The target was a DUF1090 domain-containing protein, with this sequence: MKYCLIAAASLFMLAGVAQASDSLCQQKADAIKHEIELAKKHNNQRRVNGLERALTEAQSNCSDKKLRSAHQEKIAAQRAKVKEREHELAEERAKGDDRSKIEKREHKLTEARSELKKLESSSW

The starting binder was a nanobody (VHH), with this sequence: QLQLVESGGGLVQAGGSMRLSCAASRNISNDATGWHRQAPGKQRELVAKIRLGSTSYADSVKGRFTISRDNTKNTVYLQMNSLKVEDTAVYYCAAIDFIAFRPYWGQGTQVTVSS

Predicted structure:
Amino acid sequence: MKYCLIAAASLFMLAGVAQASDSLCQQKADAIKHEIELAKKHNNQRRVNGLERALTEAQSNCSDKKLRSAHQEKIAAQRAKVKEREHELAEERAKGDDRSKIEKREHKLTEARSELKKLESSSW
Amino acid sequence: QLQLVESGGGLVQAGGSMRLSCAASRNISNDATGWHRQAPGKQRELVAKIRLGSTSYADSVKGRFTISRDNTKNTVYLQMNSLKVEDTAVYYCAAIDFIAFRPYWGQGTQVTVSS
Repeated sequence: MKYCLIAAASLFMLAGVAQASDSLCQQKADAIKHEIELAKKHNNQRRVNGLERALTEAQSNCSDKKLRSAHQEKIAAQRAKVKEREHELAEERAKGDDRSKIEKREHKLTEARSELKKLESSSW
Repeated sequence: QLQLVESGGGLVQAGGSMRLSCAASRNISNDATGWHRQAPGKQRELVAKIRLGSTSYADSVKGRFTISRDNTKNTVYLQMNSLKVEDTAVYYCAAIDFIAFRPYWGQGTQVTVSS
């Protein structure tokens, strides 16, 4: 009797952790639902109609695996951009171009690396 | 578009407390928001996350740090208690727009814990 009740209470404490792994599509659907309520408050029926279609699609065609894969594709694309910026800087330095052109390439590389860090650090 | 601005960082003695704030430029009640930190020479790591009242924490800060959100002020807080020297890092506010699946980041605030 007593241990069964304690174990049941412990399971309630863990429920929130379990939802984190299955929750991306639900979080998208919940966000769309919230935007629908805001659009209704502003009497924006066109936006409501568009969001209701998006909600239906999110409830029937969403997969957490697909969402994570899309994020990994963004990371891969940004890694390729960083490599491109590295090559462009190396070519500019090899030409012996003026300092202004080299500094422009350095700035673009720094921007690309910063964007990559942001993508890699995002936890879903 | 979403801008995030952190504040509240600085120098604090070990064992002390500090509260970080992250002001958002729009309503963030629909977003997952959180705090990351990056110590010198280390990778950026998630510290705490909150969405719709559900929270999670890195093991290294559980019981010492508390994340909260005030949706009327569009602000996310990190209350840091029992600070340790290893908590020294630049702390970044982050938000995730779950409709567009796009992350946003602040510029960071330095937290330094001295012994």

The site was mostly helical. On the target, Leu24 to Glu35 faced the binder's CDR loops, Leu67 and Lys74 met CDR3, and the tail from Lys118 to Trp124 lay against CDR3 and the framework. Residues are numbered sequentially along each chain, not by an antibody scheme. However plausible, all the structures and binding effects here were computed, not measured. Each variant was compared with the working design, the best up to that point.

## Variant 1: Asn30→Ser

Binder Asn30, in CDR1, touched target Ala31 and His34 and hydrogen-bonded to the Ala31 backbone. The Asn30→Ser variant was predicted to gain a great deal of affinity and became the working design. Serine hydrogen-bonded to target His34 and Glu35, while binder Arg51 gained salt bridges to target Asp22 and Asp30, and binder Leu52 reached that same Asp30. The smaller side chain probably let CDR1 and CDR2 settle better against the helix.

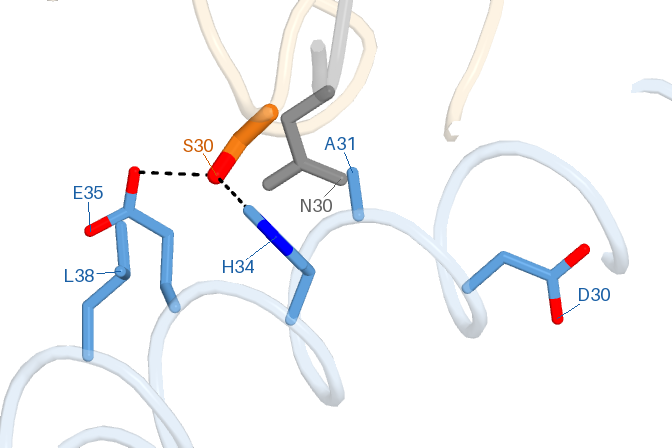
Asn30→Ser, with the old side chain gray, the new one orange, and target residues including Ala31, His34 and Glu35 blue. Dashes in these pictures mark polar contacts in a single prediction; a bond that most other predictions lack is treated as absent in the text.

## Variant 2: Ser30→Arg

Arginine replaced binder Ser30, the hydrogen-bond partner of target His34 and Glu35. Our calculations indicated that this strongly disfavored complex formation. No reliable binding arrangement emerged. Although arginine could in principle pair with Glu35, it was probably too long for the space.

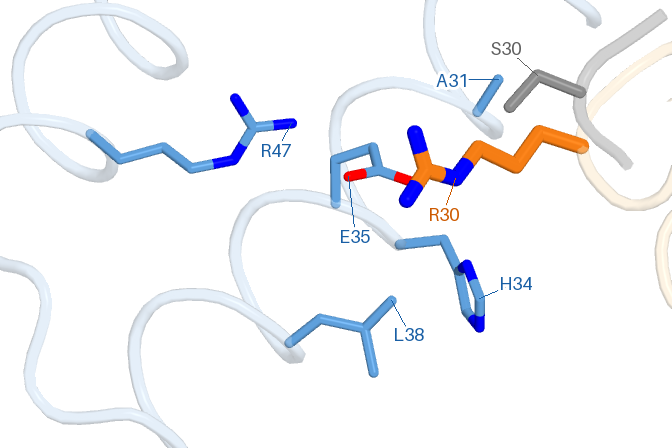
Ser30→Arg beside target His34, Glu35 and Arg47.

## Variant 3: Phe101→Asp

Binder Phe101, in CDR3, rested against target Leu24, Leu67, His71 and Trp124, and its backbone hydrogen-bonded to Lys74. Phe101→Asp, when placed in the working design, shifted predicted binding sharply for the worse. Aspartate traded those contacts for a salt bridge to target Lys28, apparently poor compensation for putting a charge on a largely hydrophobic patch.

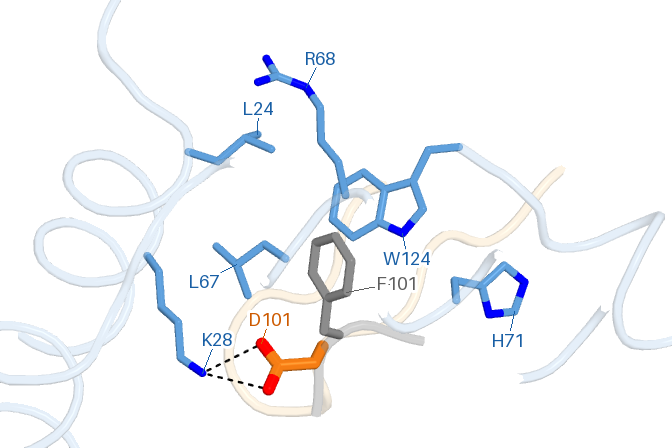
Phe101→Asp among target Leu24, Lys28, Leu67 and Trp124.

## Variant 4: Phe98→Asn and Ile99→Thr

In CDR3, Phe98 touched target Gln27 and Lys28, and its neighbor Ile99 touched target Ala31, Ile32 and Glu35. Changing them to asparagine and threonine greatly worsened modelled binding. The binder could not be placed with confidence. Loss of hydrophobic surface was a plausible cause, though this variant could not apportion the blame.

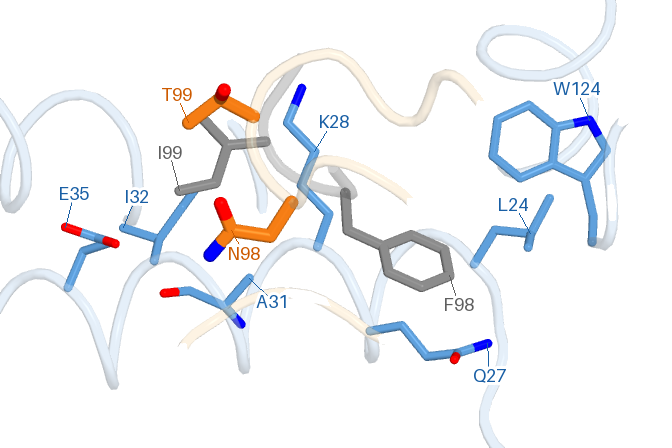
Phe98→Asn and Ile99→Thr, laid onto the working design's pose, near target Gln27, Lys28 and Ile32.

## Variant 5: Phe98→Gly

Glycine removed the binder ring that lay against target Gln27 and Lys28. In this binder, Phe98→Gly did not appreciably alter predicted binding, and it was not carried forward. Glycine only grazed target Gln27, Lys28 and Ala31, and binder Ser29 took over from Ser30 in hydrogen-bonding to target His34. The ring therefore seemed dispensable.

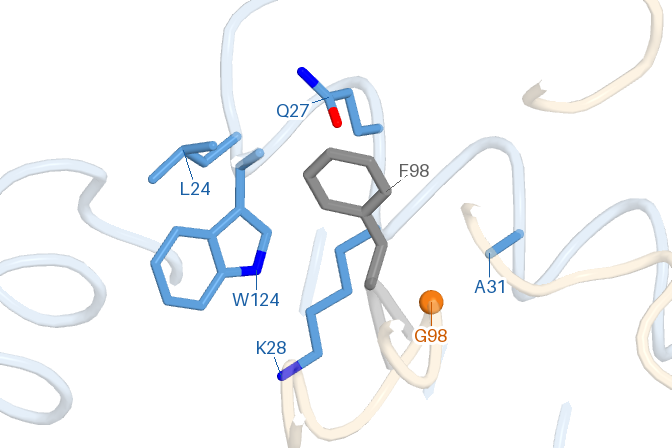
Phe98→Gly beside target Gln27, Lys28 and Ala31.

## Variant 6: Arg51→Phe and Phe101→Met

Binder Arg51 paired with target Asp22 and Asp30 and hydrogen-bonded to Gln27, while binder Phe101 covered the hydrophobic patch. The variant with both changes was expected to keep about the affinity of the working design, which stayed in place. The new phenylalanine lay against target Gln27, Asp30 and Ala31, and methionine kept target Leu67 and the backbone bond to Lys74. New packing may have replaced the salt bridges, or one change may have offset the other.

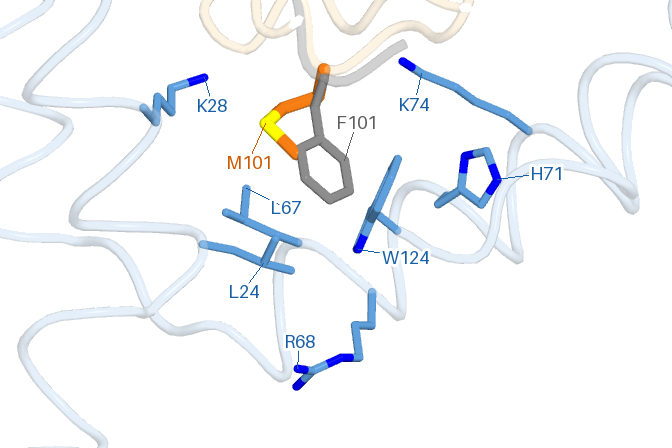
Phe101→Met among target Leu67, Lys74 and Trp124.

## Variant 7: Ser30→Arg and Ile96→Val

Binder Ser30 bonded to target His34 and Glu35, and binder Ile96 leaned on target Trp124. Our calculations indicated that Ser30→Arg with Ile96→Val heavily disfavored the complex, leaving no dependable structure. Arginine alone had been enough for a large predicted loss, so the valine's effect remained unknown.

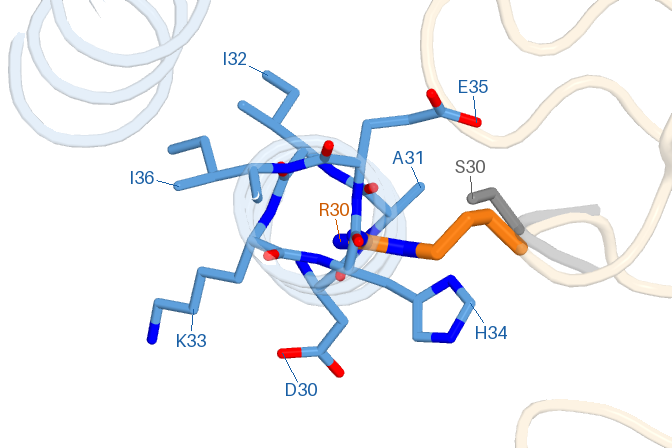
Ser30→Arg, laid onto the working design's pose, along target Asp30 to Ile36.

## Variant 8: Ser29→Thr and Arg102→Asn

Binder Ser29 just brushed target His34 and Leu38, and binder Arg102 formed a salt bridge with target Glu115. Placed together in the working design, the changes shifted computed binding unfavorably. Threonine pressed against target His34 and asparagine hydrogen-bonded to target Lys74. These gains apparently did not cover the loss of the salt bridge and of some packing by binder Ser30, Leu52 and Pro103.

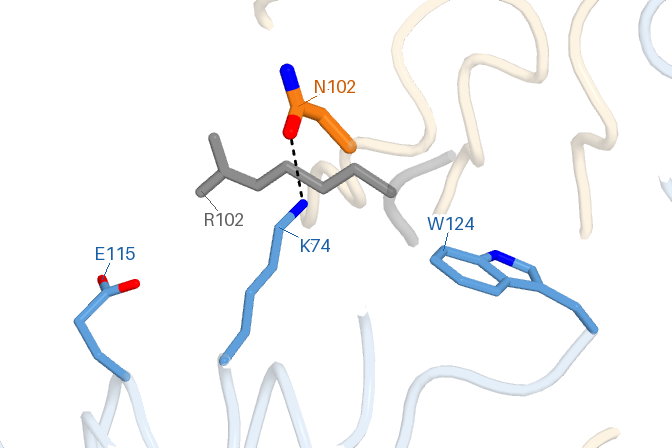
Arg102→Asn near target Lys74, Glu115 and Trp124.

## Variant 9: Leu52→Asn and Phe101→Ile

Binder Leu52 lay across target Asp30 and His34, and binder Phe101 occupied the hydrophobic patch. Asparagine and isoleucine in their places worsened predicted binding. Asparagine found no lasting contact, while isoleucine kept target Leu67 and Trp124 but lacked the backbone bond to Lys74. Binder Arg51 also lost its salt bridges. Either change could have been responsible.

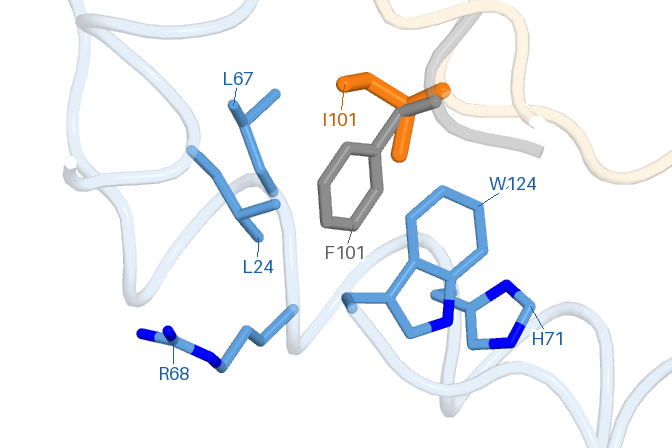
Phe101→Ile among target Leu24, Leu67, His71 and Trp124.

## Variant 10: Ser30→Asp

Aspartate replaced the binder serine that bonded to target His34 and Glu35. In this binder, Ser30→Asp severely reduced modelled binding. The binder's position became uncertain, so no new contacts could be read. Extra bulk and a negative charge beside target Glu35 were both plausible causes.

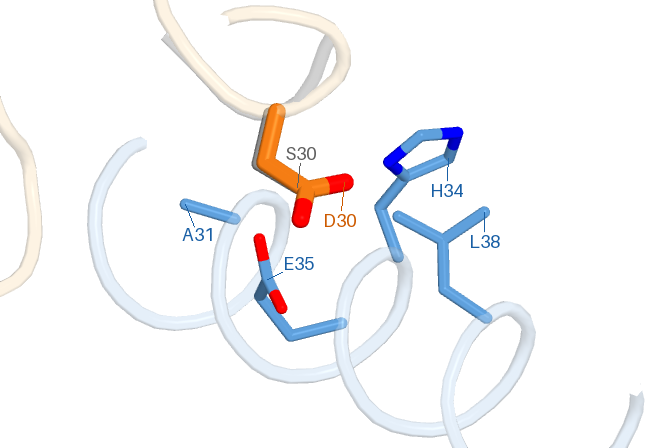
Ser30→Asp, laid onto the working design's pose, beside target His34 and Glu35.

## Variant 11: Ser30→Asn and Ile99→Trp

Both binder residues touched target Glu35, with the serine also reaching His34 and the isoleucine Ala31 and Ile32. The variant carrying Ser30→Asn and Ile99→Trp was predicted to lose much affinity. It gave no trustworthy complex. Tryptophan may have crowded the helix, but the return to asparagine could have explained the loss by itself.

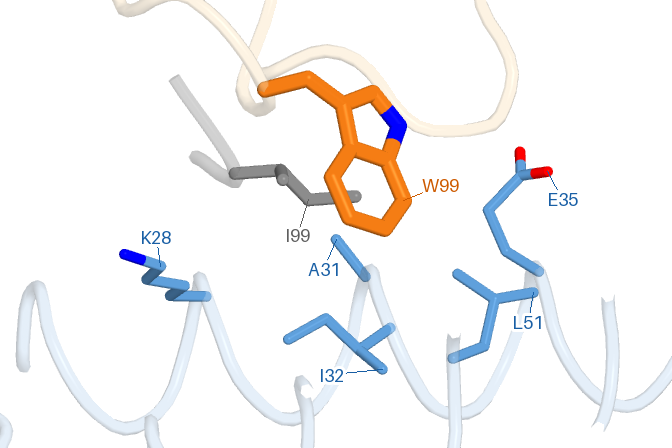
Ile99→Trp near target Ala31, Ile32, Glu35 and Leu51.

## Variant 12: Leu52→Val

Binder Leu52, in CDR2, spanned target Asp30 and His34. Our calculations indicated that shortening it to valine disfavored complex formation. Valine retained only the His34 contact, suggesting that leucine's extra length helped it bridge neighboring turns of the helix.

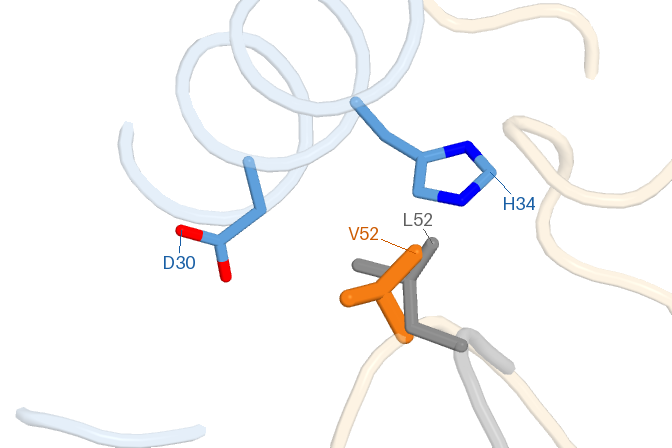
Leu52→Val beside target Asp30 and His34.

## Variant 13: Phe101→Met and Arg102→Glu

Binder Phe101 touched target Leu24, Leu67, His71 and Trp124, and binder Arg102 paired with target Glu115. Placed in the working design, Phe101→Met and Arg102→Glu shifted predicted binding favorably, and both were carried forward. Methionine kept target Leu67, Trp124 and the backbone bond to Lys74, while glutamate formed a salt bridge with that lysine. The backbone of binder Ile99 also gained a hydrogen bond to target Lys28. A flexible hydrophobic side chain beside a charge pair probably suited this spot, though neither change was tested alone.

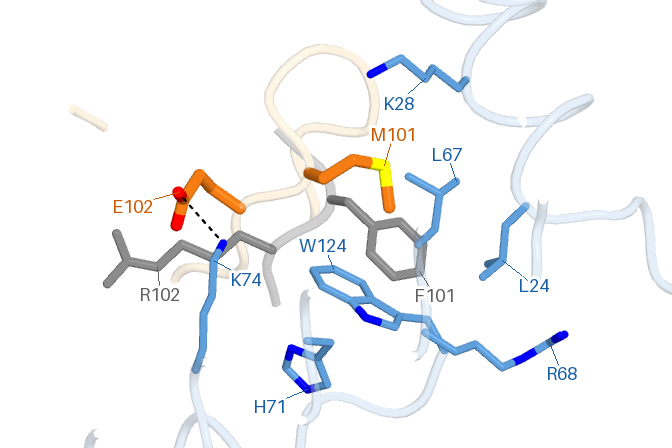
Phe101→Met and Arg102→Glu among target Lys28, Leu67, Lys74 and Trp124.

## Variant 14: Ser30→Asn

In the new working design, binder Ser30 still bonded to target His34 and Glu35. Restoring asparagine made computed binding far worse. Asparagine hydrogen-bonded to both residues and to the target Ala31 backbone, but binder Arg51 lost its salt bridges. Local hydrogen bonds therefore did not explain serine's advantage, which more likely lay in how its small size let the binder sit.

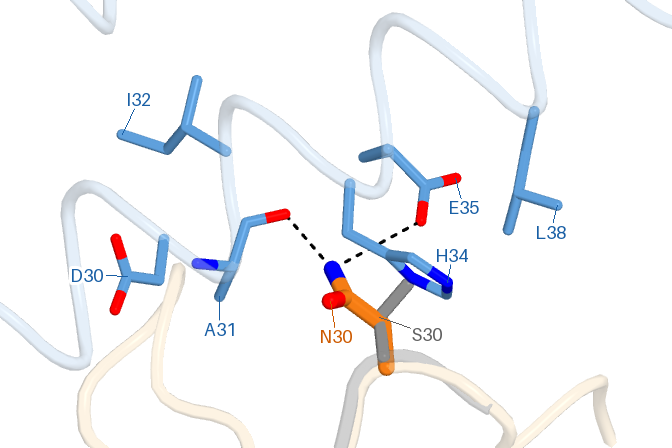
Ser30→Asn beside target Ala31, His34 and Glu35.

## Variant 15: Ser29→Lys and Phe98→Asp

Binder Ser29 skimmed target His34 and Leu38, and binder Phe98 rested on target Gln27. In this binder, the two changes greatly reduced predicted binding. The binder took a different position, with aspartate engaging target Lys83 and His87 and the new lysine lacking a stable partner. Since glycine had been tolerated at position 98, an added charge was a likelier cause than the missing ring.

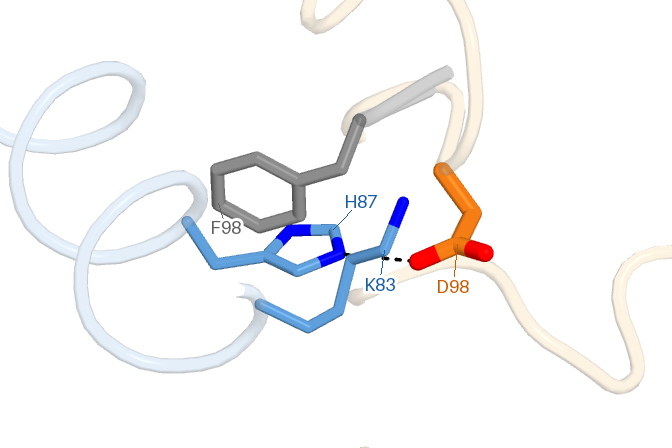
Phe98→Asp, with the working design laid onto the variant's pose, near target Lys83 and His87.

## Variant 16: Ser29→Phe

Binder Ser29 sat at the rim, only just reaching target His34 and Leu38. The Ser29→Phe variant was expected to lose affinity. The ring hardly met His34, while binder Ser30 lost hold of target Glu35 and binder Leu52 left target His34. The added bulk seemed to disturb useful neighbors and offer little in return.

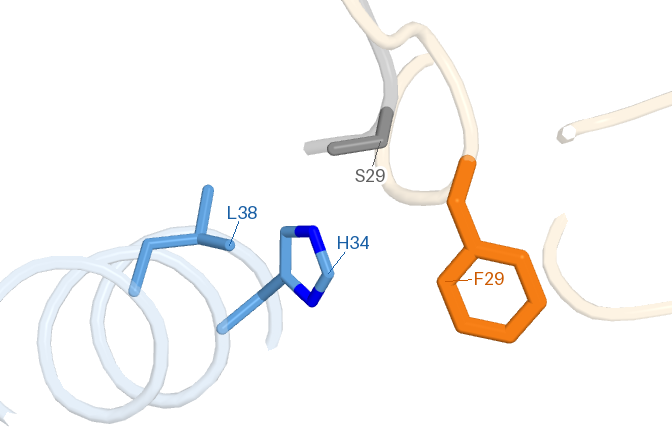
Ser29→Phe near target His34 and Leu38.

## Variant 17: Ile28→Val

Binder Ile28, in CDR1, had no persistent contact with the target. Our calculations indicated that Ile28→Val was roughly neutral toward complex formation, and isoleucine was retained. Valine had no lasting contact either, which probably explained the indifference.

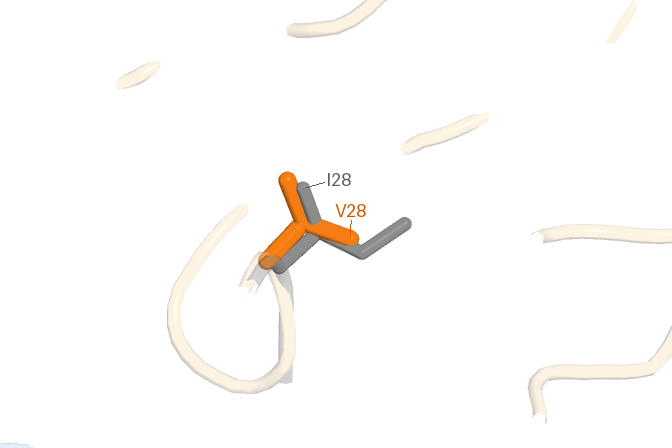
Ile28→Val, with no target residue near enough to be drawn.

## Variant 18: Ile99→Arg

Binder Ile99 nestled against target Ala31, Ile32 and Glu35, with its backbone bonded to Lys28. Ile99→Arg, when placed in the working design, shifted modelled binding very unfavorably. The backbone bond survived, but arginine lay near the like charge of target Arg47. The binder moved, its Phe98 taking over the isoleucine's packing and its Met101 losing the bond to target Lys74. Repulsion and a poorer hydrophobic fit probably both contributed.

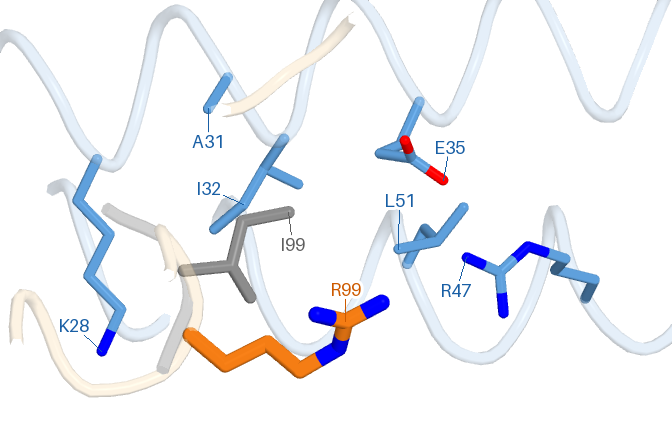
Ile99→Arg among target Lys28, Ile32, Glu35 and Arg47.

## The best design and what the target wanted

The best design overall was variant 13, which carried Asn30→Ser, Phe101→Met and Arg102→Glu. It was predicted to bind far better than the starting nanobody, with a confidently modelled interface.

Its sequence was: QLQLVESGGGLVQAGGSMRLSCAASRNISSDATGWHRQAPGKQRELVAKIRLGSTSYADSVKGRFTISRDNTKNTVYLQMNSLKVEDTAVYYCAAIDFIAMEPYWGQGTQVTVSS

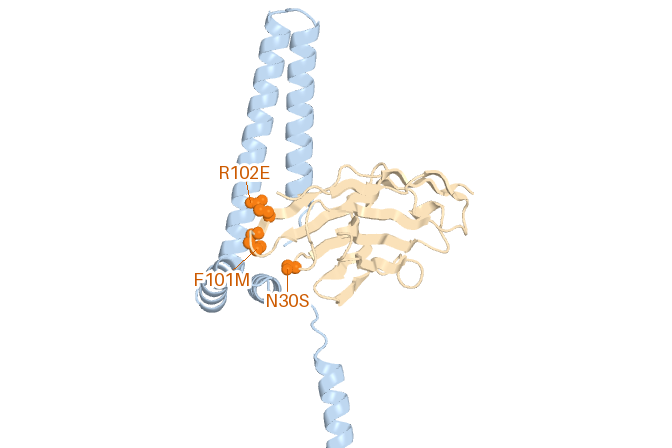
The whole final complex, with the target pale blue, the binder pale orange, and the side chains that differ from the start as orange spheres.

Along the target helix from Gln27 to Glu35, the predictions favored close fit. Binder position 30 did best with a small serine facing target His34 and Glu35, and far worse with asparagine, aspartate or arginine. They favored hydrophobic isoleucine at binder position 99, against target Ala31 and Ile32, and leucine's reach at position 52. Binder Arg51 complemented target Asp22 and Asp30, although phenylalanine was tolerated there alongside Met101.

At target Leu67 and Trp124, the predictions favored a sizeable hydrophobic residue at binder position 101. The best combination was methionine there with glutamate at 102 to pair with target Lys74. Binder Ile96, Pro103 and Trp105 held the target's tail in the model, but their individual contributions went untested.

Valine at binder position 28 and glycine at 98 made little predicted difference. The calculations argued against a bulky ring at 29, a positive charge at 99 and a negative charge at 101, even when that last charge found a salt bridge.